# Reading a nanobody interface with a DUF4176 protein, swap by swap

The target is a DUF4176 domain-containing protein from Clostridia, or possibly one domain of it. The binder is a 126-residue nanobody.

Target sequence: MSQKNYLPIGSVVLLKEGKKRLMIYGRRQLVKDGEKEYDYSACLYPEGMLNSKDVVLFNHDQIQMIYFIGFQDIEELHFRSLLKNSDE

Starting nanobody: QVQLVETGGGLVQPGGSLRLSCTASGFTVDKYGMNWVRQAPGKGLEWLSGIIGTLGSAYYADSVKGRFTISRDNAKNTLYLQMNSLQPDDTAVYFCAKGLPGILIVGHPIDELDYWGQGTQVTVSS

Computed backbone of the complex, before any changes:
Amino acid sequence: MSQKNYLPIGSVVLLKEGKKRLMIYGRRQLVKDGEKEYDYSACLYPEGMLNSKDVVLFNHDQIQMIYFIGFQDIEELHFRSLLKNSDE
Amino acid sequence: QVQLVETGGGLVQPGGSLRLSCTASGFTVDKYGMNWVRQAPGKGLEWLSGIIGTLGSAYYADSVKGRFTISRDNAKNTLYLQMNSLQPDDTAVYFCAKGLPGILIVGHPIDELDYWGQGTQVTVSS
């Protein structure tokens, strides 16, 4: 079982499947009552969450380029370790 | 009631082009992640392309990137798939599918695609 090293929320990325950049705001996203998990949820960059809740779900291996790595402090690093261990 | 009707399939020679249309009723296409998916004979479902957002942000699987173009016409409530440089491996039934409001799952459409059209057959052979 691999341990994933998730990007911090606020990271801005481009997927190989598209030309529109995304800003990550969620990690380990569960859908279908917990049956399916995606590494990230993101909003469209630079629009963010305007009047609609347009969300793109994807996995880490679909990221082609990282434009910005979000803020990382001791609190973020601690939470990231919890995300890696929740498989246990 | 929600309905999706695909049209535009047919027989085409290798290297040819087709444009598929998907007319929606019961909802407005610009408020949902809209998707094209295909199923080749004897194979599973393959996600091809999706579009989301007010301005239409488009995403493509590697297998069709550069050859297929997703678009939509909000006034006609219609989704399109322009398919160029068709190959025999593109032979399949093509479906349009509606996701949840405001959600697009890139690469692996699953049970989040709650309404599907009947499909349209595309056959690429000489």
């Amino acid at each position: 079982m691999s341990q994933k090293n998730y990007l911090p929320i606020g990271s801005v990325v481009l997927l190989k499947e598209g030309k529109k950049r995304l800003m990550i705001y969620g990690r380990r996203q569960l859908v279908k009552d917990g049956e399916k998990e995606y590494d990230y949820s993101a909003c469209l960059y630079p629009e963010g969450m305007l009047n609609s809740k347009d969300v793109v779900l994807f996995n880490h291996d679909q990221i082609q380029m990282i434009y910005f790595i979000g803020f990382q402090d001791i609190e973020e690093l601690h939470f990231r370790s919890l995300l890696k261990n929740s498989d246990e | 009631q929600v309905q999706l009707v695909e049209t535009g399939g047919g027989l085409v020679q290798p290297g040819g082009s087709l444009r598929l249309s998907c007319t929606a009723s019961g909802f407005t296409v610009d408020k949902y992640g809209m998707n094209w998916v295909r199923q080749a004979p004897g194979k599973g479902l393959e996600w091809l392309s999706g579009i989301i957002g007010t301005l239409g942000s488009a995403y493509y699987a590697d297998s069709v990137k550069g050859r297929f173009t997703i678009s939509r016409d909000n006034a006609k409530n219609t989704l399109y798939l322009q398919m160029n440089s068709l190959q025999p491996d593109d032979t399949a039934v093509y479906f349009c599918a509606k996701g949840l409001p405001g959600i697009l799952i890139v690469g692996h459409p699953i049970d989040e695609l709650d309404y599907w059209g009947q499909g349209t057959q595309v056959t690429v052979s000489s």

The site includes strand residues of the target, among them L15, K36, Y38, L44 and the stretch from V55 to F58. Its loops contribute K16, E17, G18, K20, K53 and D54, and a helix adds Q62.

Every structure here is modeled, and every verdict on binding is a prediction drawn from those models, with nothing measured. Each round makes one swap in the incumbent, the best nanobody so far. Numbering runs sequentially along each chain and follows no antibody scheme.

## Round 1: Y to Q at position 59

The binder's Y59, in CDR2, rests against target E17 and G18. Would trading the incumbent for the glutamine variant improve our hit?

No, the prediction is a large setback. The variant has no reliable pose, so the cause is uncertain, but a flexible amide may be a poor substitute for a broad ring.

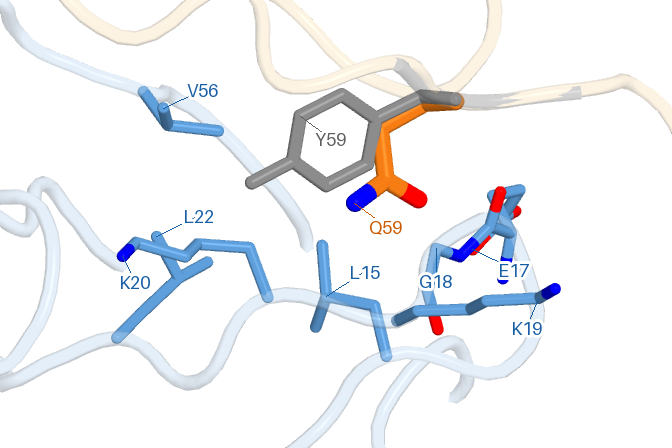
Y to Q at position 59, laid onto the incumbent's pose, with the old side chain gray, the new one orange and target residues, including E17, G18 and K20, blue. These views use one predicted model apiece and draw its polar contacts as dashes; some don't hold up in repeat predictions, and the text doesn't count them.

## Round 2: Y to D at position 59

Aspartate puts a short acid where the tyrosine meets target E17 and G18. How does this variant fare against the incumbent?

It is predicted to fare far worse. No clear binding mode emerges. Losing the ring probably matters, and a negative charge beside target E17 could add repulsion.

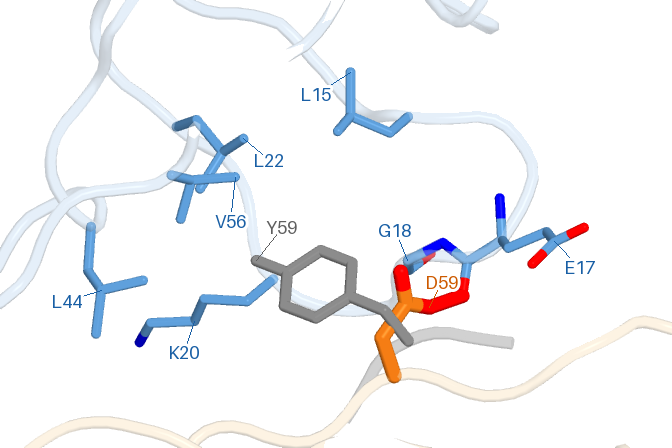
Y to D at position 59, with target E17, G18 and K20.

## Round 3: L to A at position 104

In CDR3, the binder's L104 forms backbone hydrogen bonds with the backbone of target V55 and L57, as neighboring strands do. Does the alanine variant lose affinity?

Yes, predicted affinity is lost, and the pose becomes uncertain. Alanine can make the same backbone bonds, which suggests that leucine's side chain also helps, perhaps by favoring an extended chain.

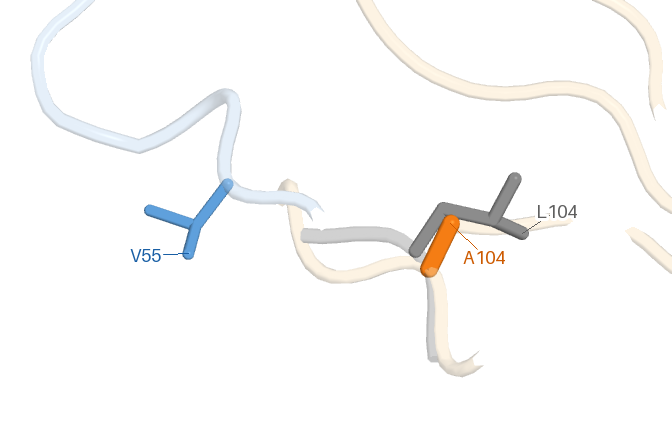
L to A at position 104, beside target V55.

## Round 4: L to P at position 104

Proline now replaces the leucine that pairs with target V55 and L57. Would it compromise the binder's hold?

Yes, the modeled hold suffers badly. There is no dependable pose to inspect, but proline lacks a backbone NH and tends to interrupt strands, which could explain why it costs more than alanine.

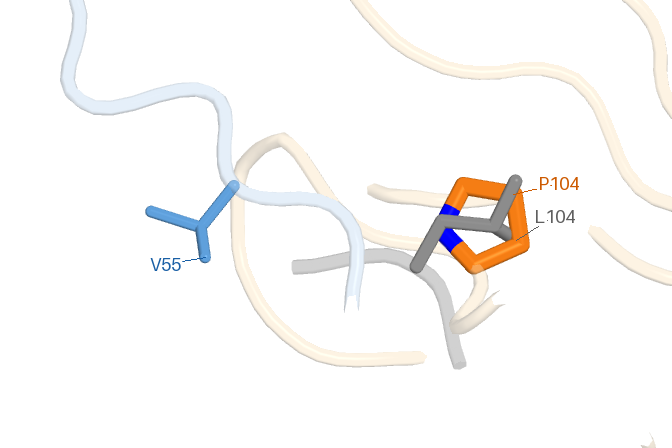
L to P at position 104, laid onto the incumbent's pose beside target V55.

## Round 5: V to Y at position 106

The binder's V106 nestles against target L15 and E17, while its backbone hydrogen-bonds to L57 and Q62. If the binder carried tyrosine here, would binding get stronger?

No, it is expected to weaken sharply. The variant cannot be placed with confidence, and the ring may simply be too large for the space.

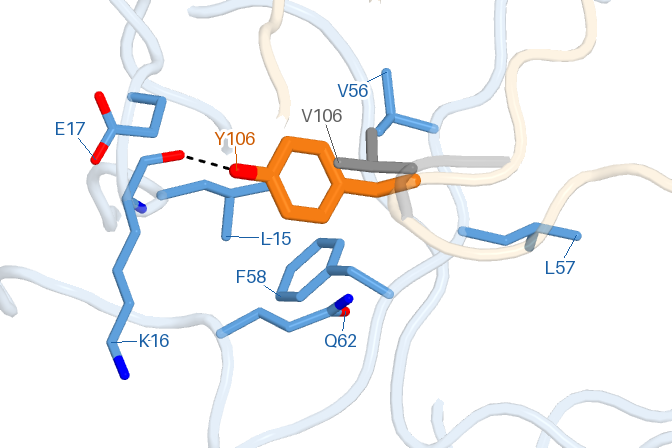
V to Y at position 106, with target L15, E17, L57 and Q62.

## Round 6: K to D at position 31

The binder's K31, in CDR1, has no lasting contact with the target. Would reversing its charge with aspartate improve on the incumbent?

Yes, this is a predicted improvement, and D31 is carried forward. It forms a salt bridge with target K53, so the swap likely turns a like-charge neighbor into a partner. Elsewhere, binder D111 gains contact with target K36 and a backbone hydrogen bond to target K32.

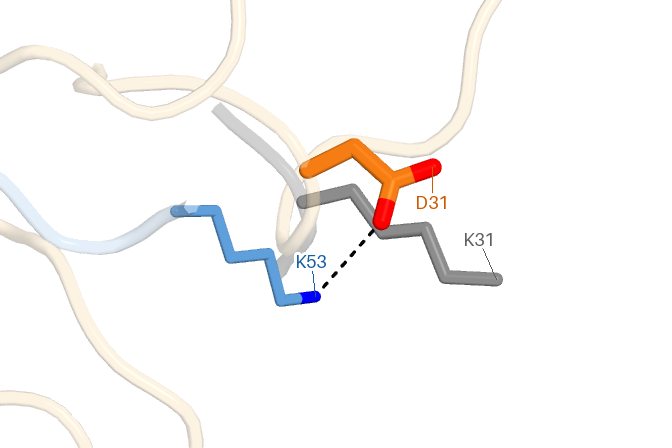
K to D at position 31, with target K53.

## Round 7: H to N at position 108

The binder's H108, in CDR3, only grazes target Y38. How does asparagine compare?

It fares better in the prediction, and N108 joins D31 in the incumbent. Asparagine also just brushes Y38, so the contacts do not explain the gain.

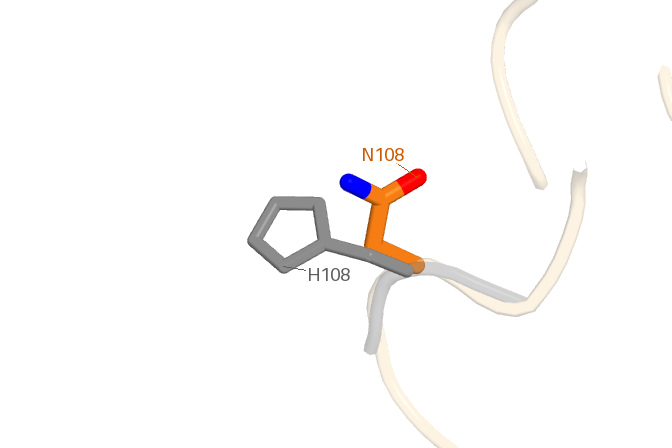
H to N at position 108, with no target residue close enough to draw.

## Round 8: Y to K at position 59

Lysine brings a positive charge to the spot where binder Y59 lies against target E17 and G18. Does this variant lose affinity?

Yes, computed affinity falls steeply, and no trustworthy pose remains. Any attraction to E17 apparently cannot make up for the ring's packing.

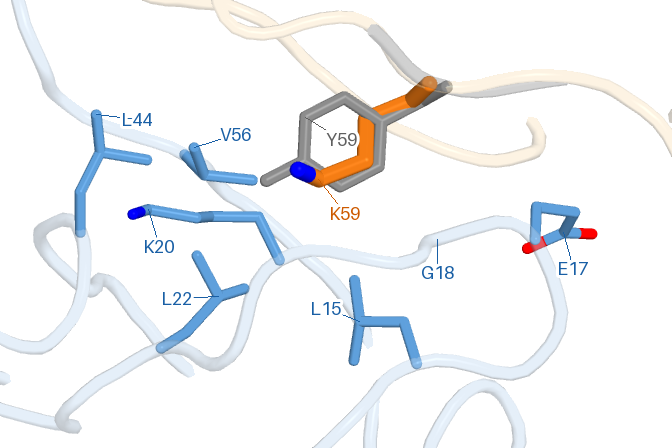
Y to K at position 59, with target E17, G18 and K20.

## Round 9: V to Y at position 106, alongside D31 and N108

The binder's V106 still touches target L15 and E17. Would tyrosine compromise the hold of the updated incumbent?

Yes, the predicted hold is again far weaker, with the pose unresolved. The swaps made elsewhere seem to do nothing for the likely crowding here.

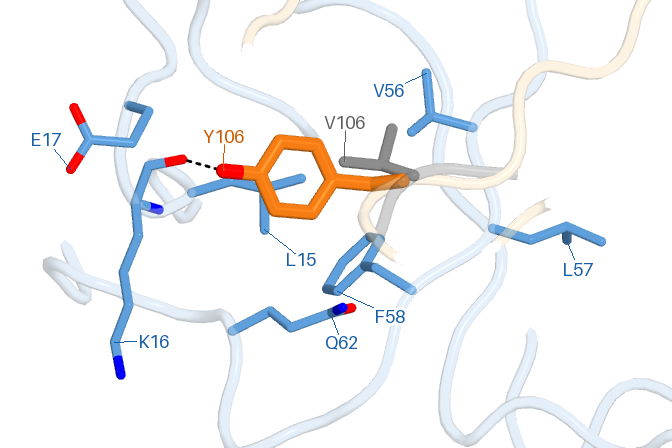
V to Y at position 106, with target L15, E17, F58 and Q62.

## Round 10: S to A at position 57

In the incumbent, CDR2's S57 sits against target L44. Would binding get stronger with alanine, which lacks the hydroxyl?

Yes, modeled binding strengthens, and A57 is kept. It touches both K20 and L44 of the target, and binder Y59 gains a hydrogen bond to the backbone of K20. A methyl group plausibly suits leucine and the hydrocarbon stem of lysine better than a polar group does.

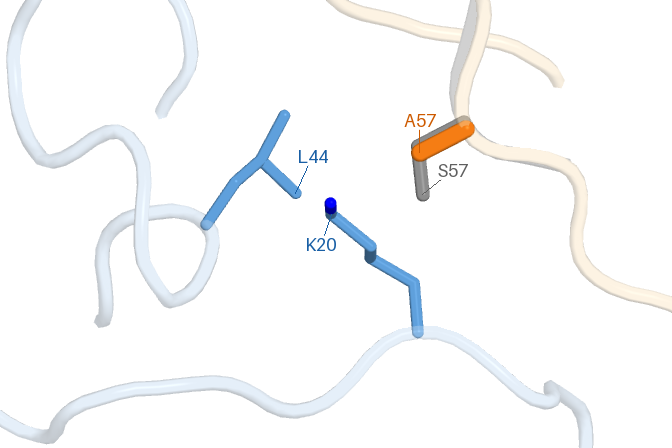
S to A at position 57, with target K20 and L44.

## Round 11: Y to H at position 59

The binder's Y59 now combines its packing against target E17 and G18 with that bond to K20. Would histidine, a smaller aromatic, improve our hit?

No, it is a large computed setback. H59 only skims target L15, G18, K20 and L22. Binder W47, I52 and A57 lose their respective contacts with target E17, D54 and K20, and binder D62 comes near the like-charged E17. New packing by binder D31 and L55 does not compensate. Tyrosine's size and reach appear to seat this whole face.

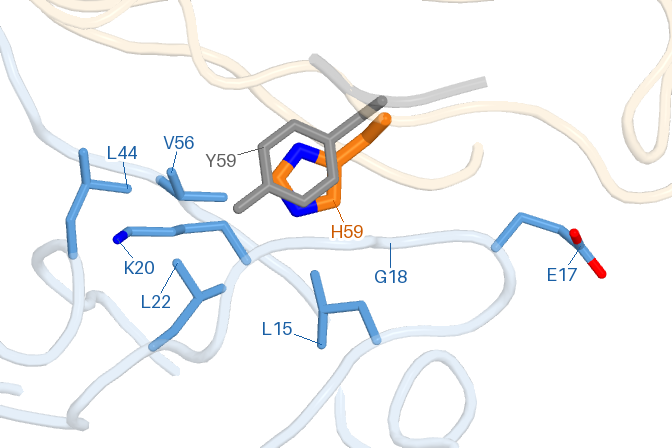
Y to H at position 59, with target L15, G18, K20 and L22.

## Round 12: I to Y at position 52

The binder's I52, in CDR2, leans on target D54. How does the tyrosine variant fare against the incumbent?

It is predicted to fare far worse. Y52 touches target K53 and D54 and bonds to the K53 backbone, and binder T54 and L55 add contacts too. However, binder A57 and Y59 lose their links to target K20, and binder G102 loses a backbone bond to D54. The bulkier residue probably wins local contacts by displacing more useful ones.

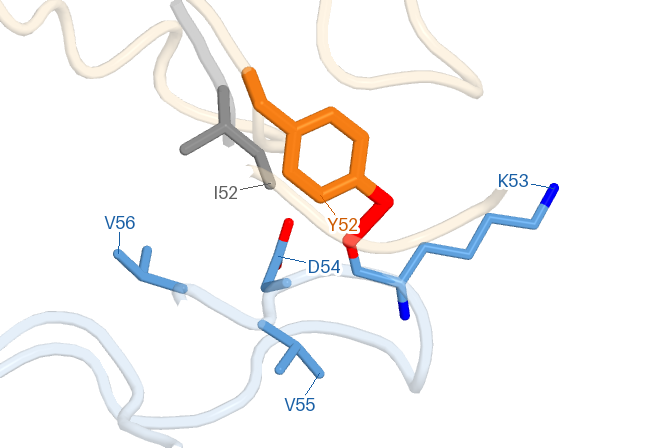
I to Y at position 52, with target K53 and D54.

## Round 13: I to V at position 103

CDR3's I103 lies against target L57. Does trimming it to valine lose affinity?

No, predicted affinity is about the same, and the incumbent keeps I103. Valine still reaches L57, suggesting that either branched, nonpolar side chain will serve.

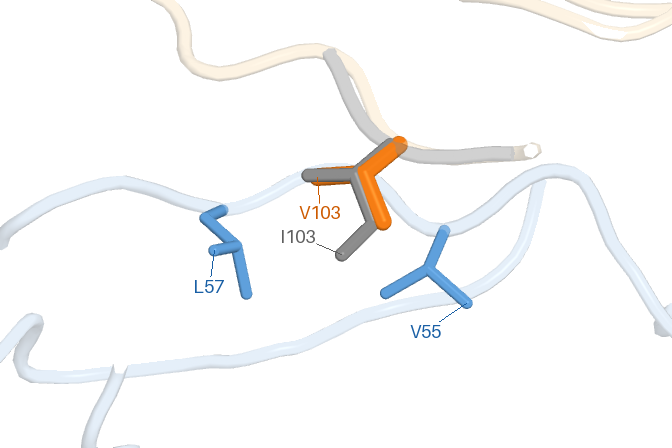
I to V at position 103, with target V55 and L57.

## Round 14: V to L at position 106

Leucine lengthens the side chain that meets target L15 and E17. Would it compromise the hold?

Yes, the hold is expected to loosen. The backbone bonds to target L57 and Q62 survive, and binder G107 adds one to L57, but L106 contacts target V56 in place of L15 and E17. Even modest extra length seems to spoil the fit.

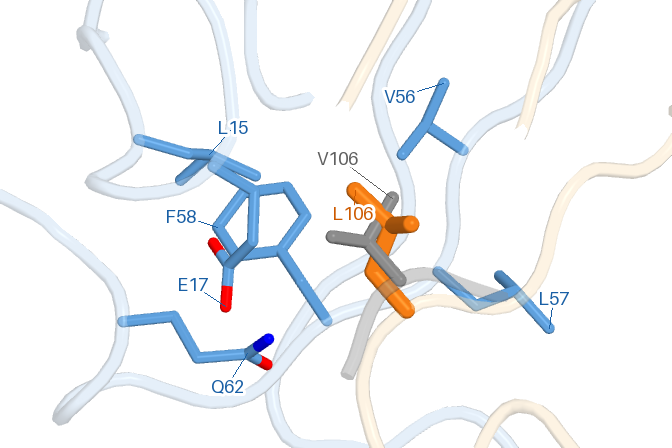
V to L at position 106, with target L15, E17 and V56.

## Round 15: D to F at position 111

In the incumbent, CDR3's D111 makes a salt bridge with target K36. If the binder carried phenylalanine here, would binding get stronger?

No, computed binding weakens greatly. F111 makes a backbone hydrogen bond to target K32 and binder E112 bonds to target Y38, but the salt bridge is gone. That lost charge pair is the likely cost.

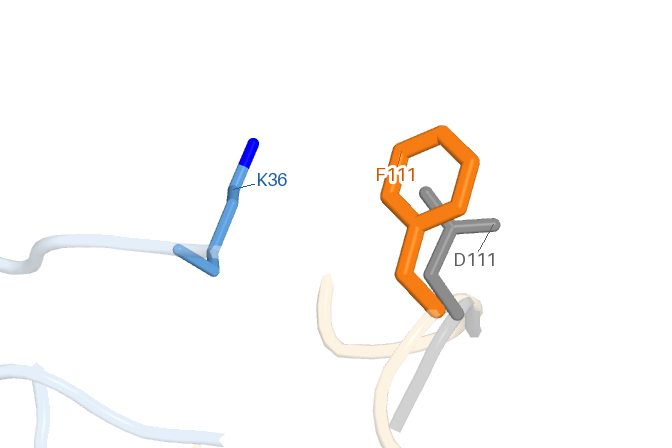
D to F at position 111, with target K36.

## Round 16: G to V at position 107

The binder's G107 makes only glancing contact with target E17 and Q62. Would trading the incumbent for the valine variant be an improvement?

No, it is a predicted setback. V107 presses against target Y38, F58 and Q62, and binder N108 gains a backbone bond to target K36. Meanwhile binder V106 shifts from target L15 and E17 to V56, and binder W47 loses E17. The shift echoes the leucine swap at 106, so glycine may be what lets its neighbor settle in place.

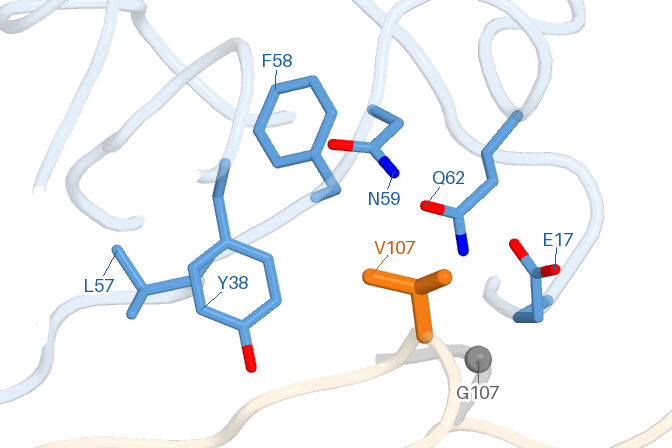
G to V at position 107, with target Y38, F58 and Q62.

## Round 17: L to V at position 55

The binder's L55, in CDR2, scarcely reaches target E47. How does valine fare by comparison?

It fares about equally in the model, so L55 stays. Valine makes fuller contact with E47, but a nonpolar group against an acidic loop residue probably adds little.

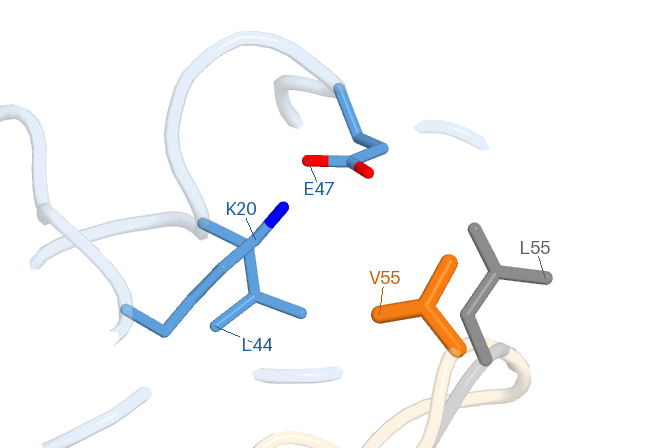
L to V at binder position 55, with target K20, L44 and E47.

## Round 18: V to T at position 106

Threonine has nearly the shape of the valine that touches target L15 and E17, with a hydroxyl replacing one methyl. Does this variant lose affinity?

Yes, it loses a great deal of predicted affinity. T106 keeps the backbone bonds and adds a hydrogen bond to target Q62, but the packing against L15 and E17 disappears. This spot seems to need nonpolar character as well as a compact shape.

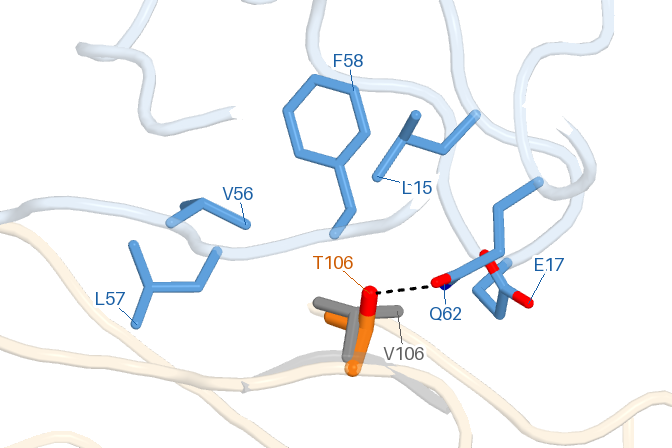
V to T at position 106, with target L15, E17 and Q62.

## Round 19: I to H at position 105

CDR3's I105 rests against target Y38 and L57. Would histidine compromise the binder's hold?

Yes, the modeled hold is far weaker. H105 touches the same residues, so the contacts alone do not explain the drop. A flat, polar ring may suit this greasy patch less well than isoleucine.

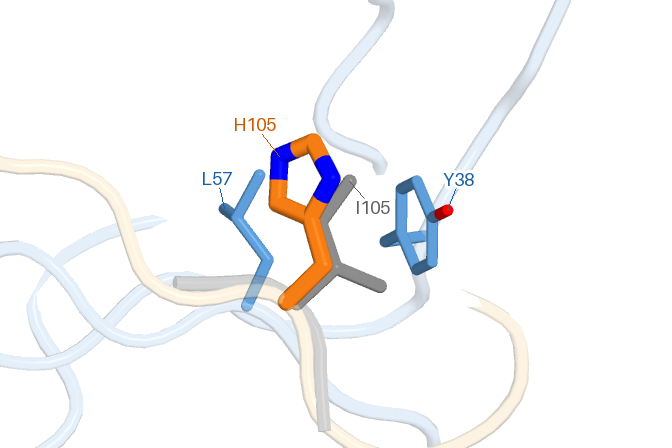
I to H at position 105, with target Y38 and L57.

## The top-ranked design

The best design in the series carries K to D at position 31, S to A at position 57 and H to N at position 108. It is predicted to bind far better than the starting nanobody, and its interface is modeled with confidence.

Final nanobody: QVQLVETGGGLVQPGGSLRLSCTASGFTVDDYGMNWVRQAPGKGLEWLSGIIGTLGAAYYADSVKGRFTISRDNAKNTLYLQMNSLQPDDTAVYFCAKGLPGILIVGNPIDELDYWGQGTQVTVSS

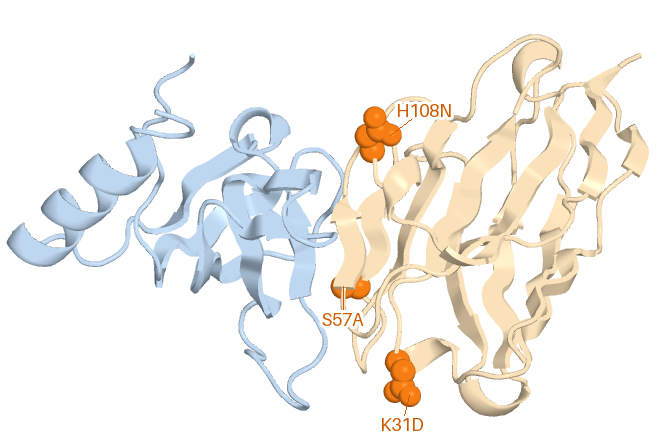
The whole final complex, with the target pale blue, the binder pale orange and the side chains that differ from the start as orange spheres.

## What this target wants from a binder

The predictions favor a CDR3 that pairs like a strand with target D54, V55 and L57, through the backbone of binder G102, L104 and V106. Along it, they prefer nonpolar side chains: isoleucine or valine at 103, leucine at 104, isoleucine at 105 and valine at 106, followed by glycine at 107.

In CDR2, they favor tyrosine at 59 against the target's E17 to K20 loop, with a small alanine at 57 and isoleucine at 52. Position 55 accepts leucine or valine. Framework residues W47, Y60 and K65 add contacts around target K16 and E17. Acids at binder positions 31 and 111 pair with target K53 and K36, and asparagine outranks histidine at 108 for no evident reason.

The models argue against replacing the binder's Y59, adding bulk at 52, 106 or 107, putting polar groups at 105 or 106, using alanine or proline at 104, and giving up the acid at 111. Several lower-ranked variants gain contacts while losing established ones, so judge a swap by what it displaces as well as by what it adds.